Variants of an antibody Fv against a bacterial YjdM protein

Our starting design is an antibody Fv, modelled with both chains resting on a bacterial YjdM C-terminal domain-containing protein. Nothing here is measured in a lab: every structure and every outcome is a computed prediction.

The target is: MAVVDVNGVELQSGDNIVVIKDLKLKGSKNSVKQGTKAKIRLTKNENEVECKLDKLGTVVLKTEFIRKA

The starting design is: VH: EVQLLESGGGLVQPGGSLRLSCAASGFTFSRYPMSWVRQAPGKGLEWVSSIFPNPGSIYYADSVKGRFTISRDNSKNTLYLQMNSLRAEDTAVYYCARQAVISRSGKTTQVVWGQGTTVTVSS VL: QAVLTQPASLSASPGASASLTCTLRSGINVGDYMIYWYQQKPGSPPQYLLRYDSESEKQQGSGVPSRFSGSKDASANAGILLISGLQSEDEADYYCMILLDLAQVFGGGTKLTVL

This is the structural model for those sequences.
């Protein structure tokens, strides 16, 4: 079961990605800006990835909001 | 063989409703983002709506927001477009499309278009 | 103001090359987007040709001849579809597309005439 970015490009843990739109984090006043770069780790959910972001800690992003860098 | 077959087009009066269907086969339907794209006579391609595998990940062109509803039934491998409050400018061929996968570890797939279904909104 | 601008028409001779441009509007950098290309002949649905982000991230459509290729011209802020060795069957409308903020945004299309 491939985890893919918004363009359908396969993602793997350790890949670098770019956030493609401004995102508000669930249950938080914080947001993730378009253009944010991060290294990802796959989860059990094929529609999501997790990554550690500066000042935000570990966040979960829907795969449609990212592209492989 | 991957196939997308649209149906449900027809002639409808302004203000009317139609429901389009896109029957999918030859791939794991639930894993792919799906889209509706339309083309008015003599005009270019215009994106209408997309639905992603993640629940609730649904997006619309501004021109159709509030009037059209995209949905999918993964148990029937079918994509839908409910079109309400139809206008003359909605007259077009409506295409169903599937996104591609570029894979490093498995099967690479490509973008697929259906054959289209014609919607005519006219008095 | 259009997000993607394509010339309305382009003519080229059989055997020559055609370079079809897809220019992104100011403020949208071509380097940040996968460029999708579609061919459409009269009376037919569009057909996927290829997509291009970089030499390491691109895909040729199944059955699409290698004489079709994609590239980017950063100085022009444009995606490029190159068709070499033009044949009469290449006469068609060509559309580019990008995914912008989850929306598919198409160019207006280029009508390629092979004379």
């Amino acid at each position: 079961m491939a985890v893919v970015d918004v363009n359908g490009v396969e993602l793997q843990s350790g890949d670098n990605i770019v956030v493609i739109k401004d995102l508000k984090l669930k249950g938080s006043k914080n947001s993730v800006k378009q253009g944010t770069k991060a290294k990802i780790r796959l989860t059990k959910n094929e529609n999501e990835v997790e990554c550690k972001l500066d000042k935000l800690g570990t966040v979960v992003l829907k795969t449609e909001f990212i592209r492989k860098a | 063989e991957v196939q997308l077959l649209e149906s449900g087009g027809g002639l409808v009066q302004p203000g009317g409703s139609l429901r389009l269907s896109c029957a999918a086969s030859g791939f794991t339907f639930s894993r792919y983002p799906m889209s509706w794209v339309r083309q008015a006579p003599g005009k270019g391609l215009e994106w209408v709506s997309s639905i992603f595998p993640n629940p609730g990940s649904i997006y619309y062109a501004d021109s159709v927001k509030g009037r059209f509803t995209i949905s999918r039934d993964n148990s029937k491998n079918t994509l839908y477009l409910q079109m309400n409050s139809l206008r003359a400018e909605d007259t077009a061929v409506y295409y169903c499309a599937r996104q591609a996968v570029i894979s490093r570890s498995g099967k690479t797939t490509q973008v697929v278009w259906g054959q289209g279904t014609t919607v005519t909104v006219s008095s | 103001q259009a997000v993607l601008t394509q010339p309305a028409s382009l003519s080229a001779s059989p055997g020559a090359s055609a370079s079809l441009t897809c220019t992104l509007r100011s403020g949208i950098n071509v380097g940040d987007y996968m460029i999708y290309w579609y061919q459409q002949k009269p009376g037919s649905p569009p057909q996927y040709l290829l997509r291009y982000d970089s030499e390491s991230e691109k895909q040729q459509g199944s059955g699409v001849p290698s004489r079709f290729s994609g590239s980017k011209d950063a100085s022009a802020n444009a995606g490029i579809l190159l068709i070499s060795g033009l044949q009469s069957e290449d006469e068609a409308d060509y559309y580019c597309m990008i995914l912008l903020d989850l929306a598919q945004v198409f160019g207006g299309g280029t009508k390629l005439t092979v004379l």

Numbering runs sequentially along each chain. H: and L: mark the antibody's heavy and light chains, and target residues have no prefix. CDR-H3 lies along a target loop, where H:I102 pairs its backbone with G8 and E10. The light chain gathers around N7 and makes salt bridges to K21 and R67, while CDR-H2 meets E64. We compare each mutant with the best design so far, the parent sequence.

We begin with L:D101E, at the CDR-L3 aspartate that pairs with K21. This variant, set against the parent sequence, is predicted to be a far weaker binder, and we leave it. It has no reliable pose, so contacts cannot tell us why.

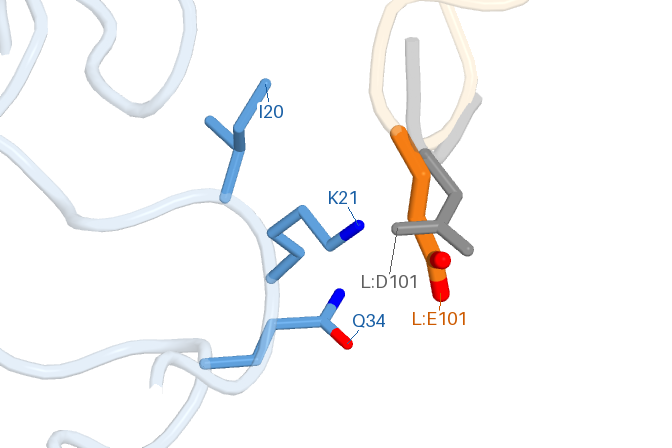
L:D101E overlaid on the parent pose near I20, K21 and Q34, with the old side chain gray, the new one orange and target residues blue. Here and below, any dashes link polar atoms that lie close in one sampled model; the text goes by what most predictions agree on, which may be fewer bonds.

Now take L:E57L/L:D101E, which combines that change opposite K21 with one at a CDR-L2 glutamate lying against V9. The computed verdict is greatly improved binding, and this becomes the parent sequence. L:L57 rests on V9, and L:E101 touches K21 without a salt bridge. Only the leucine separates this mutant from the previous one, and it probably suits a greasy valine better than a charged group does.

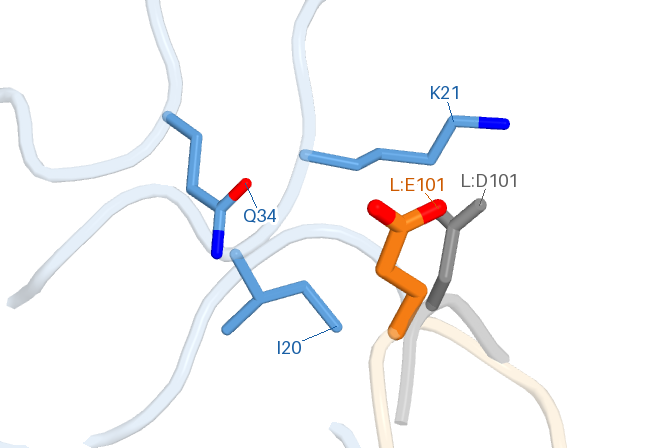
L:D101E in the double mutant, beside I20, K21 and Q34.

H:R31W/H:R104Q replaces two arginines. The first touches M1; the second hydrogen-bonds to E10 and Q12 and forms a salt bridge with D15. With both changes introduced, predicted affinity falls sharply, so neither is kept. No dependable pose emerges, and we cannot divide the blame.

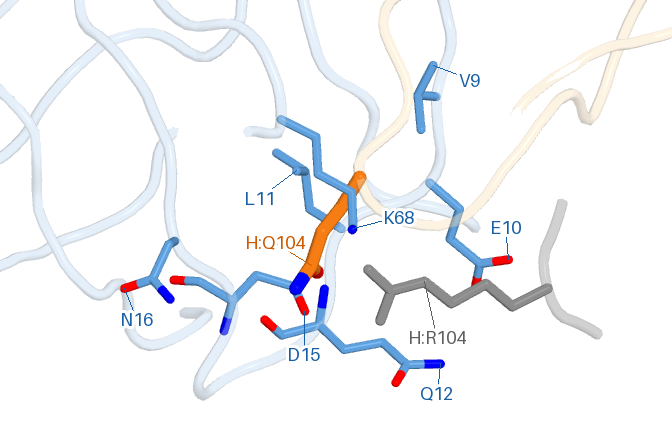
H:R104Q overlaid on the parent pose near E10, Q12, D15 and K68.

H:R104N changes only the arginine that reaches Q12 and D15. Set against the parent sequence, it is a weaker binder in the prediction and is dropped. Asparagine retains just the backbone hydrogen bond to E10, which suggests that arginine's length and charge help, despite the positive K68 nearby.

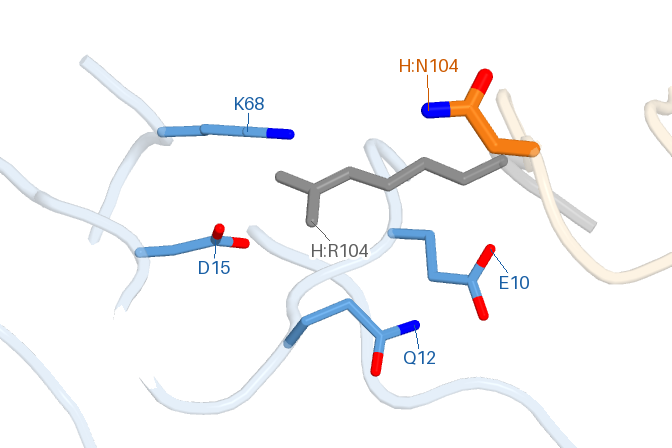
H:R104N with E10, Q12, D15 and K68.

In CDR-L3, L:L99I reshapes a leucine that sits against V6 and N7. The modelled verdict is improved binding, and we carry it forward. Isoleucine only grazes those residues, while L:D32 settles against R67 and H:Y59 eases off E64. The benefit may come from a small shift across the interface.

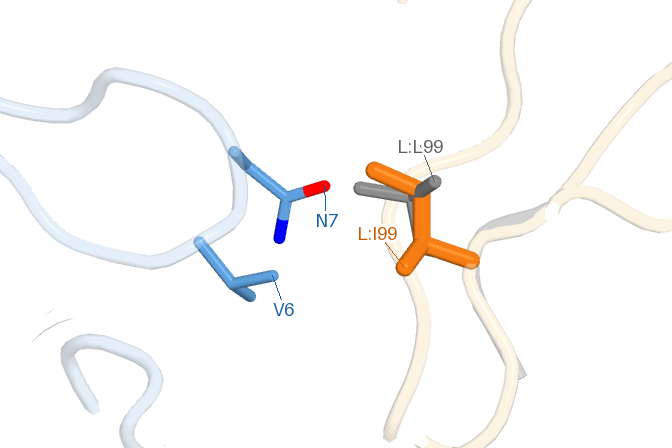
L:L99I beside V6 and N7.

H:Y59A/H:S103T alters two hydrogen-bonding residues, the tyrosine at E64 and the serine at E10. With these introduced, predicted affinity holds about steady, and the parent sequence stays. Both bonds disappear, but H:R31 gains a salt bridge with E46 and H:S57 leans on E64, perhaps in compensation.

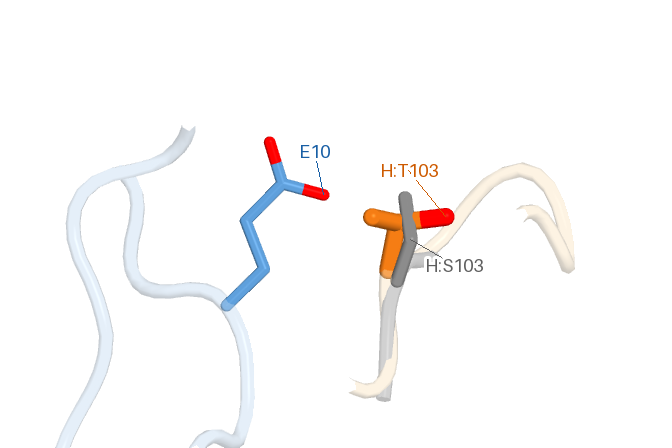
H:S103T beside E10.

H:N54P/L:N29S changes one asparagine touching N47 and K62 and another with no lasting target contact. The variant is predicted to bind more weakly than the parent sequence, which we retain. Proline makes a backbone hydrogen bond to N47 but gives up the earlier packing. That loss or a stiffer loop could matter, though neither change is tested alone.

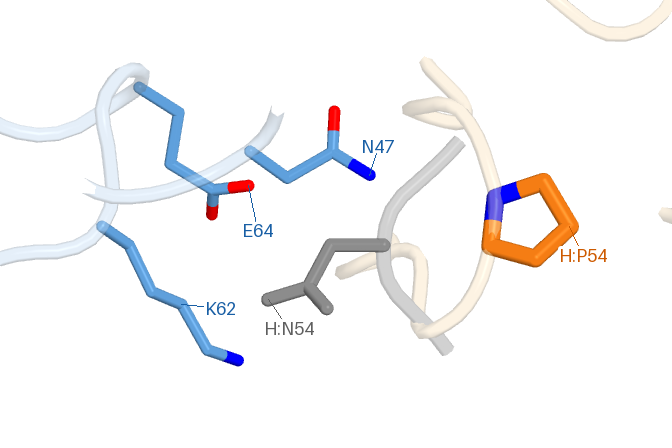
H:N54P with N47, K62 and E64.

Next door, H:P53N replaces a proline that just brushes N47. The computed verdict is essentially unchanged binding, and the proline stays. Asparagine adds a hydrogen bond to N47, possibly offset by lost packing of H:N54 on K62 and L:D32 on R67.

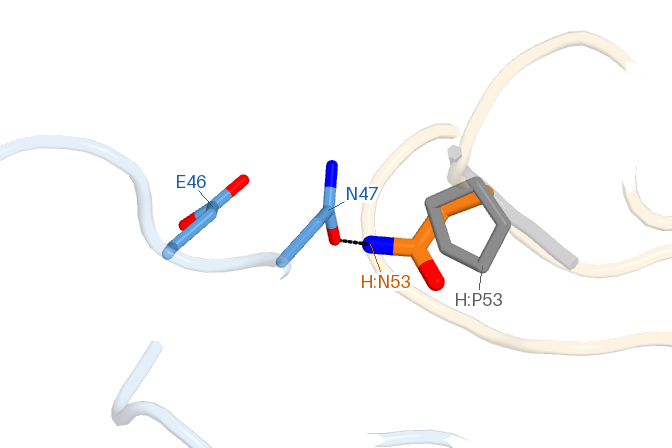
H:P53N near E46 and N47.

L:M34L changes the CDR-L1 methionine lying against N7. With leucine introduced, predicted affinity falls steeply, and we keep methionine. Leucine still touches N7, and L:I99 now packs there too, so the contacts do not explain the drop. Perhaps a flexible, unbranched side chain fits better.

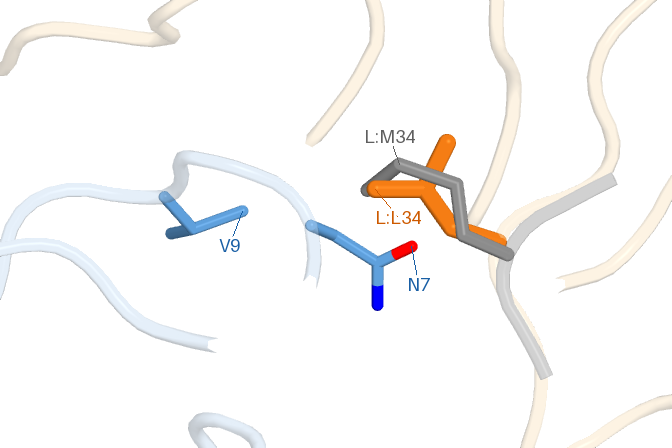
L:M34L with N7 and V9.

L:L57E returns the leucine on V9 to glutamate. This variant, set against the parent sequence, is a far weaker predicted binder, so leucine remains. Glutamate still reaches V9, which supports the idea that this contact needs to be nonpolar: covering a carboxylate costs it favorable interactions with water.

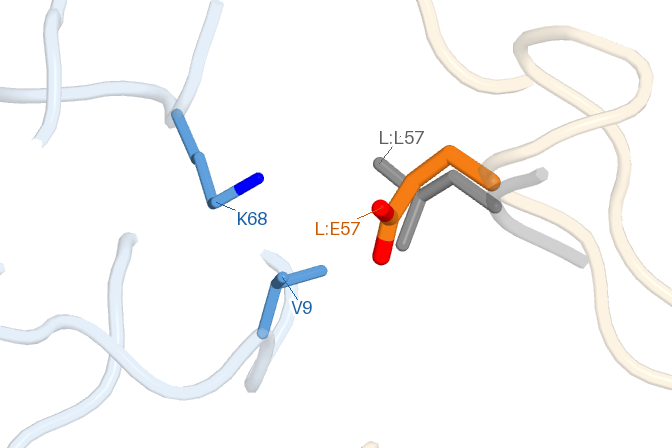
L:L57E with V9 and K68.

H:A100G removes a methyl group from a CDR-H3 residue in slight contact with N7 and G8. The predicted verdict is improved binding, and glycine joins the parent sequence. Its contact is just as slight, while H:N54 leaves K62 and H:R104 loses its hydrogen bond to Q12. None of that explains a gain, though extra backbone freedom might.

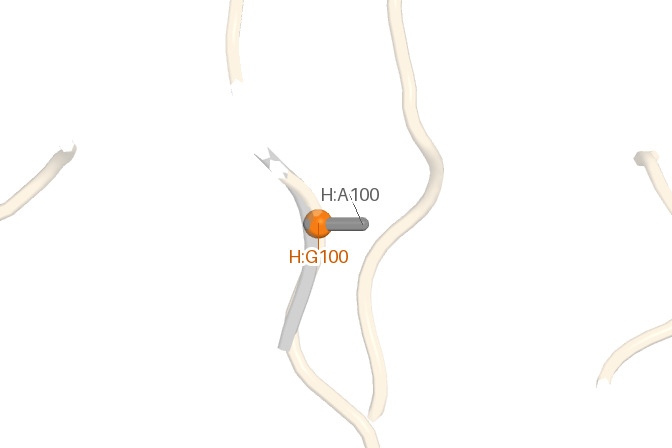
H:A100G, with no target residue close enough to draw.

H:R31M/L:M34Y changes the residues resting on M1 and N7, respectively. With this pair introduced, modelled affinity falls a long way, and we set it aside. Both contacts persist, but tyrosine also reaches V9, and L:L57 loses its place there. The ring may crowd out the leucine, although we cannot exclude an effect of H:R31M.

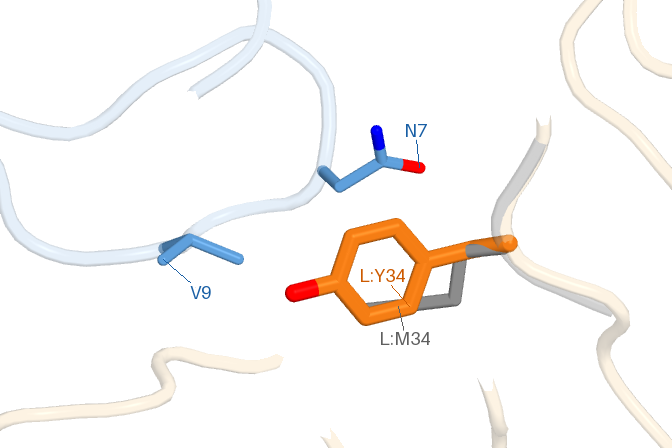
L:M34Y beside N7 and V9.

Now consider H:V101N/H:I102R. The valine skims V4 and G8, while the isoleucine covers V9 and pairs its backbone with G8 and E10. The computed verdict is greatly reduced binding, and the parent sequence stands. Asparagine packs against V4 and arginine against E10, but the V9 contact goes, along with hydrogen bonds to E10 from H:102, H:S103 and H:R104. Together, the changes appear to partly unzip the two loops.

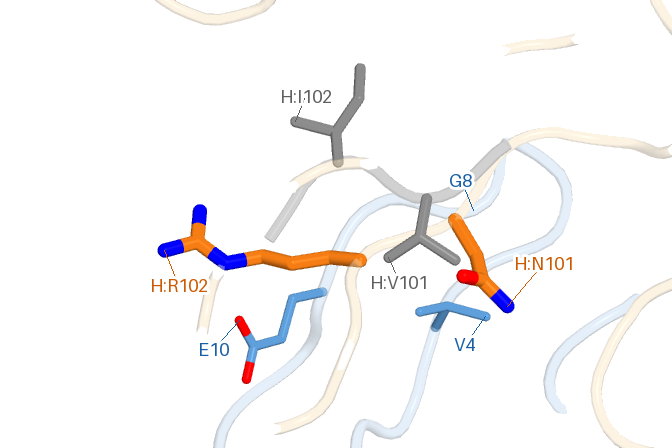
H:V101N/H:I102R near V4, G8 and E10, with the old binder overlaid on the new pose.

H:P55V/H:S103T changes a proline with no consistent target contact and a serine bonded to E10. The variant is predicted to be about equivalent to the parent sequence and is not adopted. Threonine now simply rests against E10, and H:S105 loses its bonds there. H:R104 regains its bond to Q12, which may balance things.

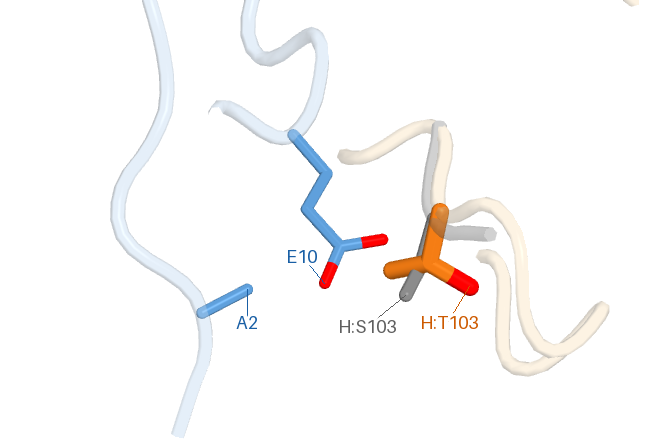
H:S103T with A2 and E10.

H:S105I replaces a serine that holds E10 through both backbone and side chain. With isoleucine introduced, expected affinity holds roughly steady, and serine stays. Isoleucine merely grazes Q12, and H:R104 loses contacts with E10, Q12 and D15. Those losses leave the tolerance unexplained, and caution us against treating the D15 salt bridge as essential.

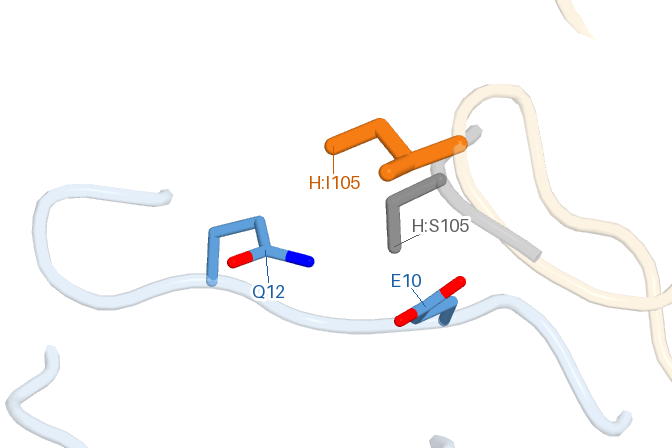
H:S105I near E10 and Q12.

H:Y59F/L:D32N removes the hydroxyl bonded to E64 and the charge paired with R67. The modelled verdict is much the same binding, so neither change is carried forward. Phenylalanine meets F65, asparagine hydrogen-bonds to R67, and CDR-H2 gains contacts with V6, N47 and K62. These plausibly substitute for what is lost.

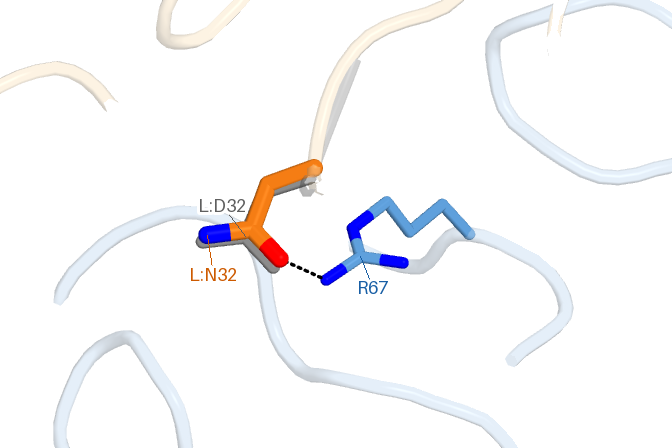
L:D32N beside R67.

The best design overall therefore carries H:A100G/L:E57L/L:L99I/L:D101E. It is predicted to bind far better than the start, with a confidently modelled interface.

Its sequence is: VH: EVQLLESGGGLVQPGGSLRLSCAASGFTFSRYPMSWVRQAPGKGLEWVSSIFPNPGSIYYADSVKGRFTISRDNSKNTLYLQMNSLRAEDTAVYYCARQGVISRSGKTTQVVWGQGTTVTVSS VL: QAVLTQPASLSASPGASASLTCTLRSGINVGDYMIYWYQQKPGSPPQYLLRYDSESLKQQGSGVPSRFSGSKDASANAGILLISGLQSEDEADYYCMIILELAQVFGGGTKLTVL

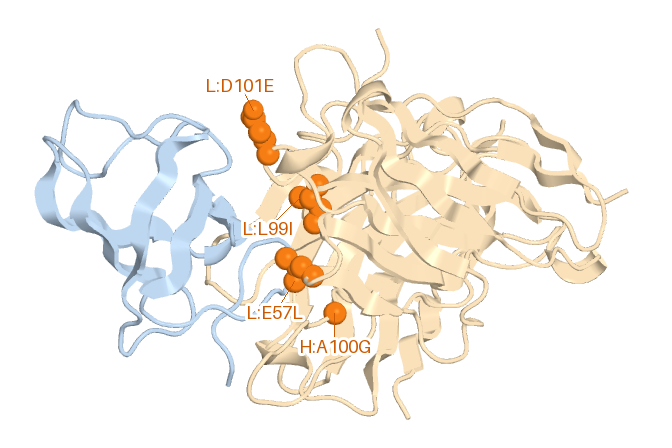
The whole final complex, with the target pale blue, the binder pale orange and side chains that differ from the start as orange spheres.

So what does this target want? The predictions favor a close fit around its loop from N7 to E10. Most clearly, they favor nonpolar leucine over glutamate at L:57, against V9. They also favor keeping H:V101 and H:I102, with the isoleucine covering V9 and pairing along the backbone. Around N7, they prefer methionine at L:34, isoleucine at L:99 and glycine at H:100. L:Y36 and L:R51 supply hydrogen bonds there, though neither is varied.

Further out, the predictions prefer arginine to asparagine at H:104, while several hydrogen bonds to E10 and E64, and the charge opposite R67, can be traded for other contacts or lost. They advise against leucine at L:34 and, less certainly, against an aromatic ring there, proline at H:54, or polar replacements for H:V101 and H:I102 together. Glutamate at L:101 fares well only alongside the L:57 leucine, so it earns no recommendation of its own.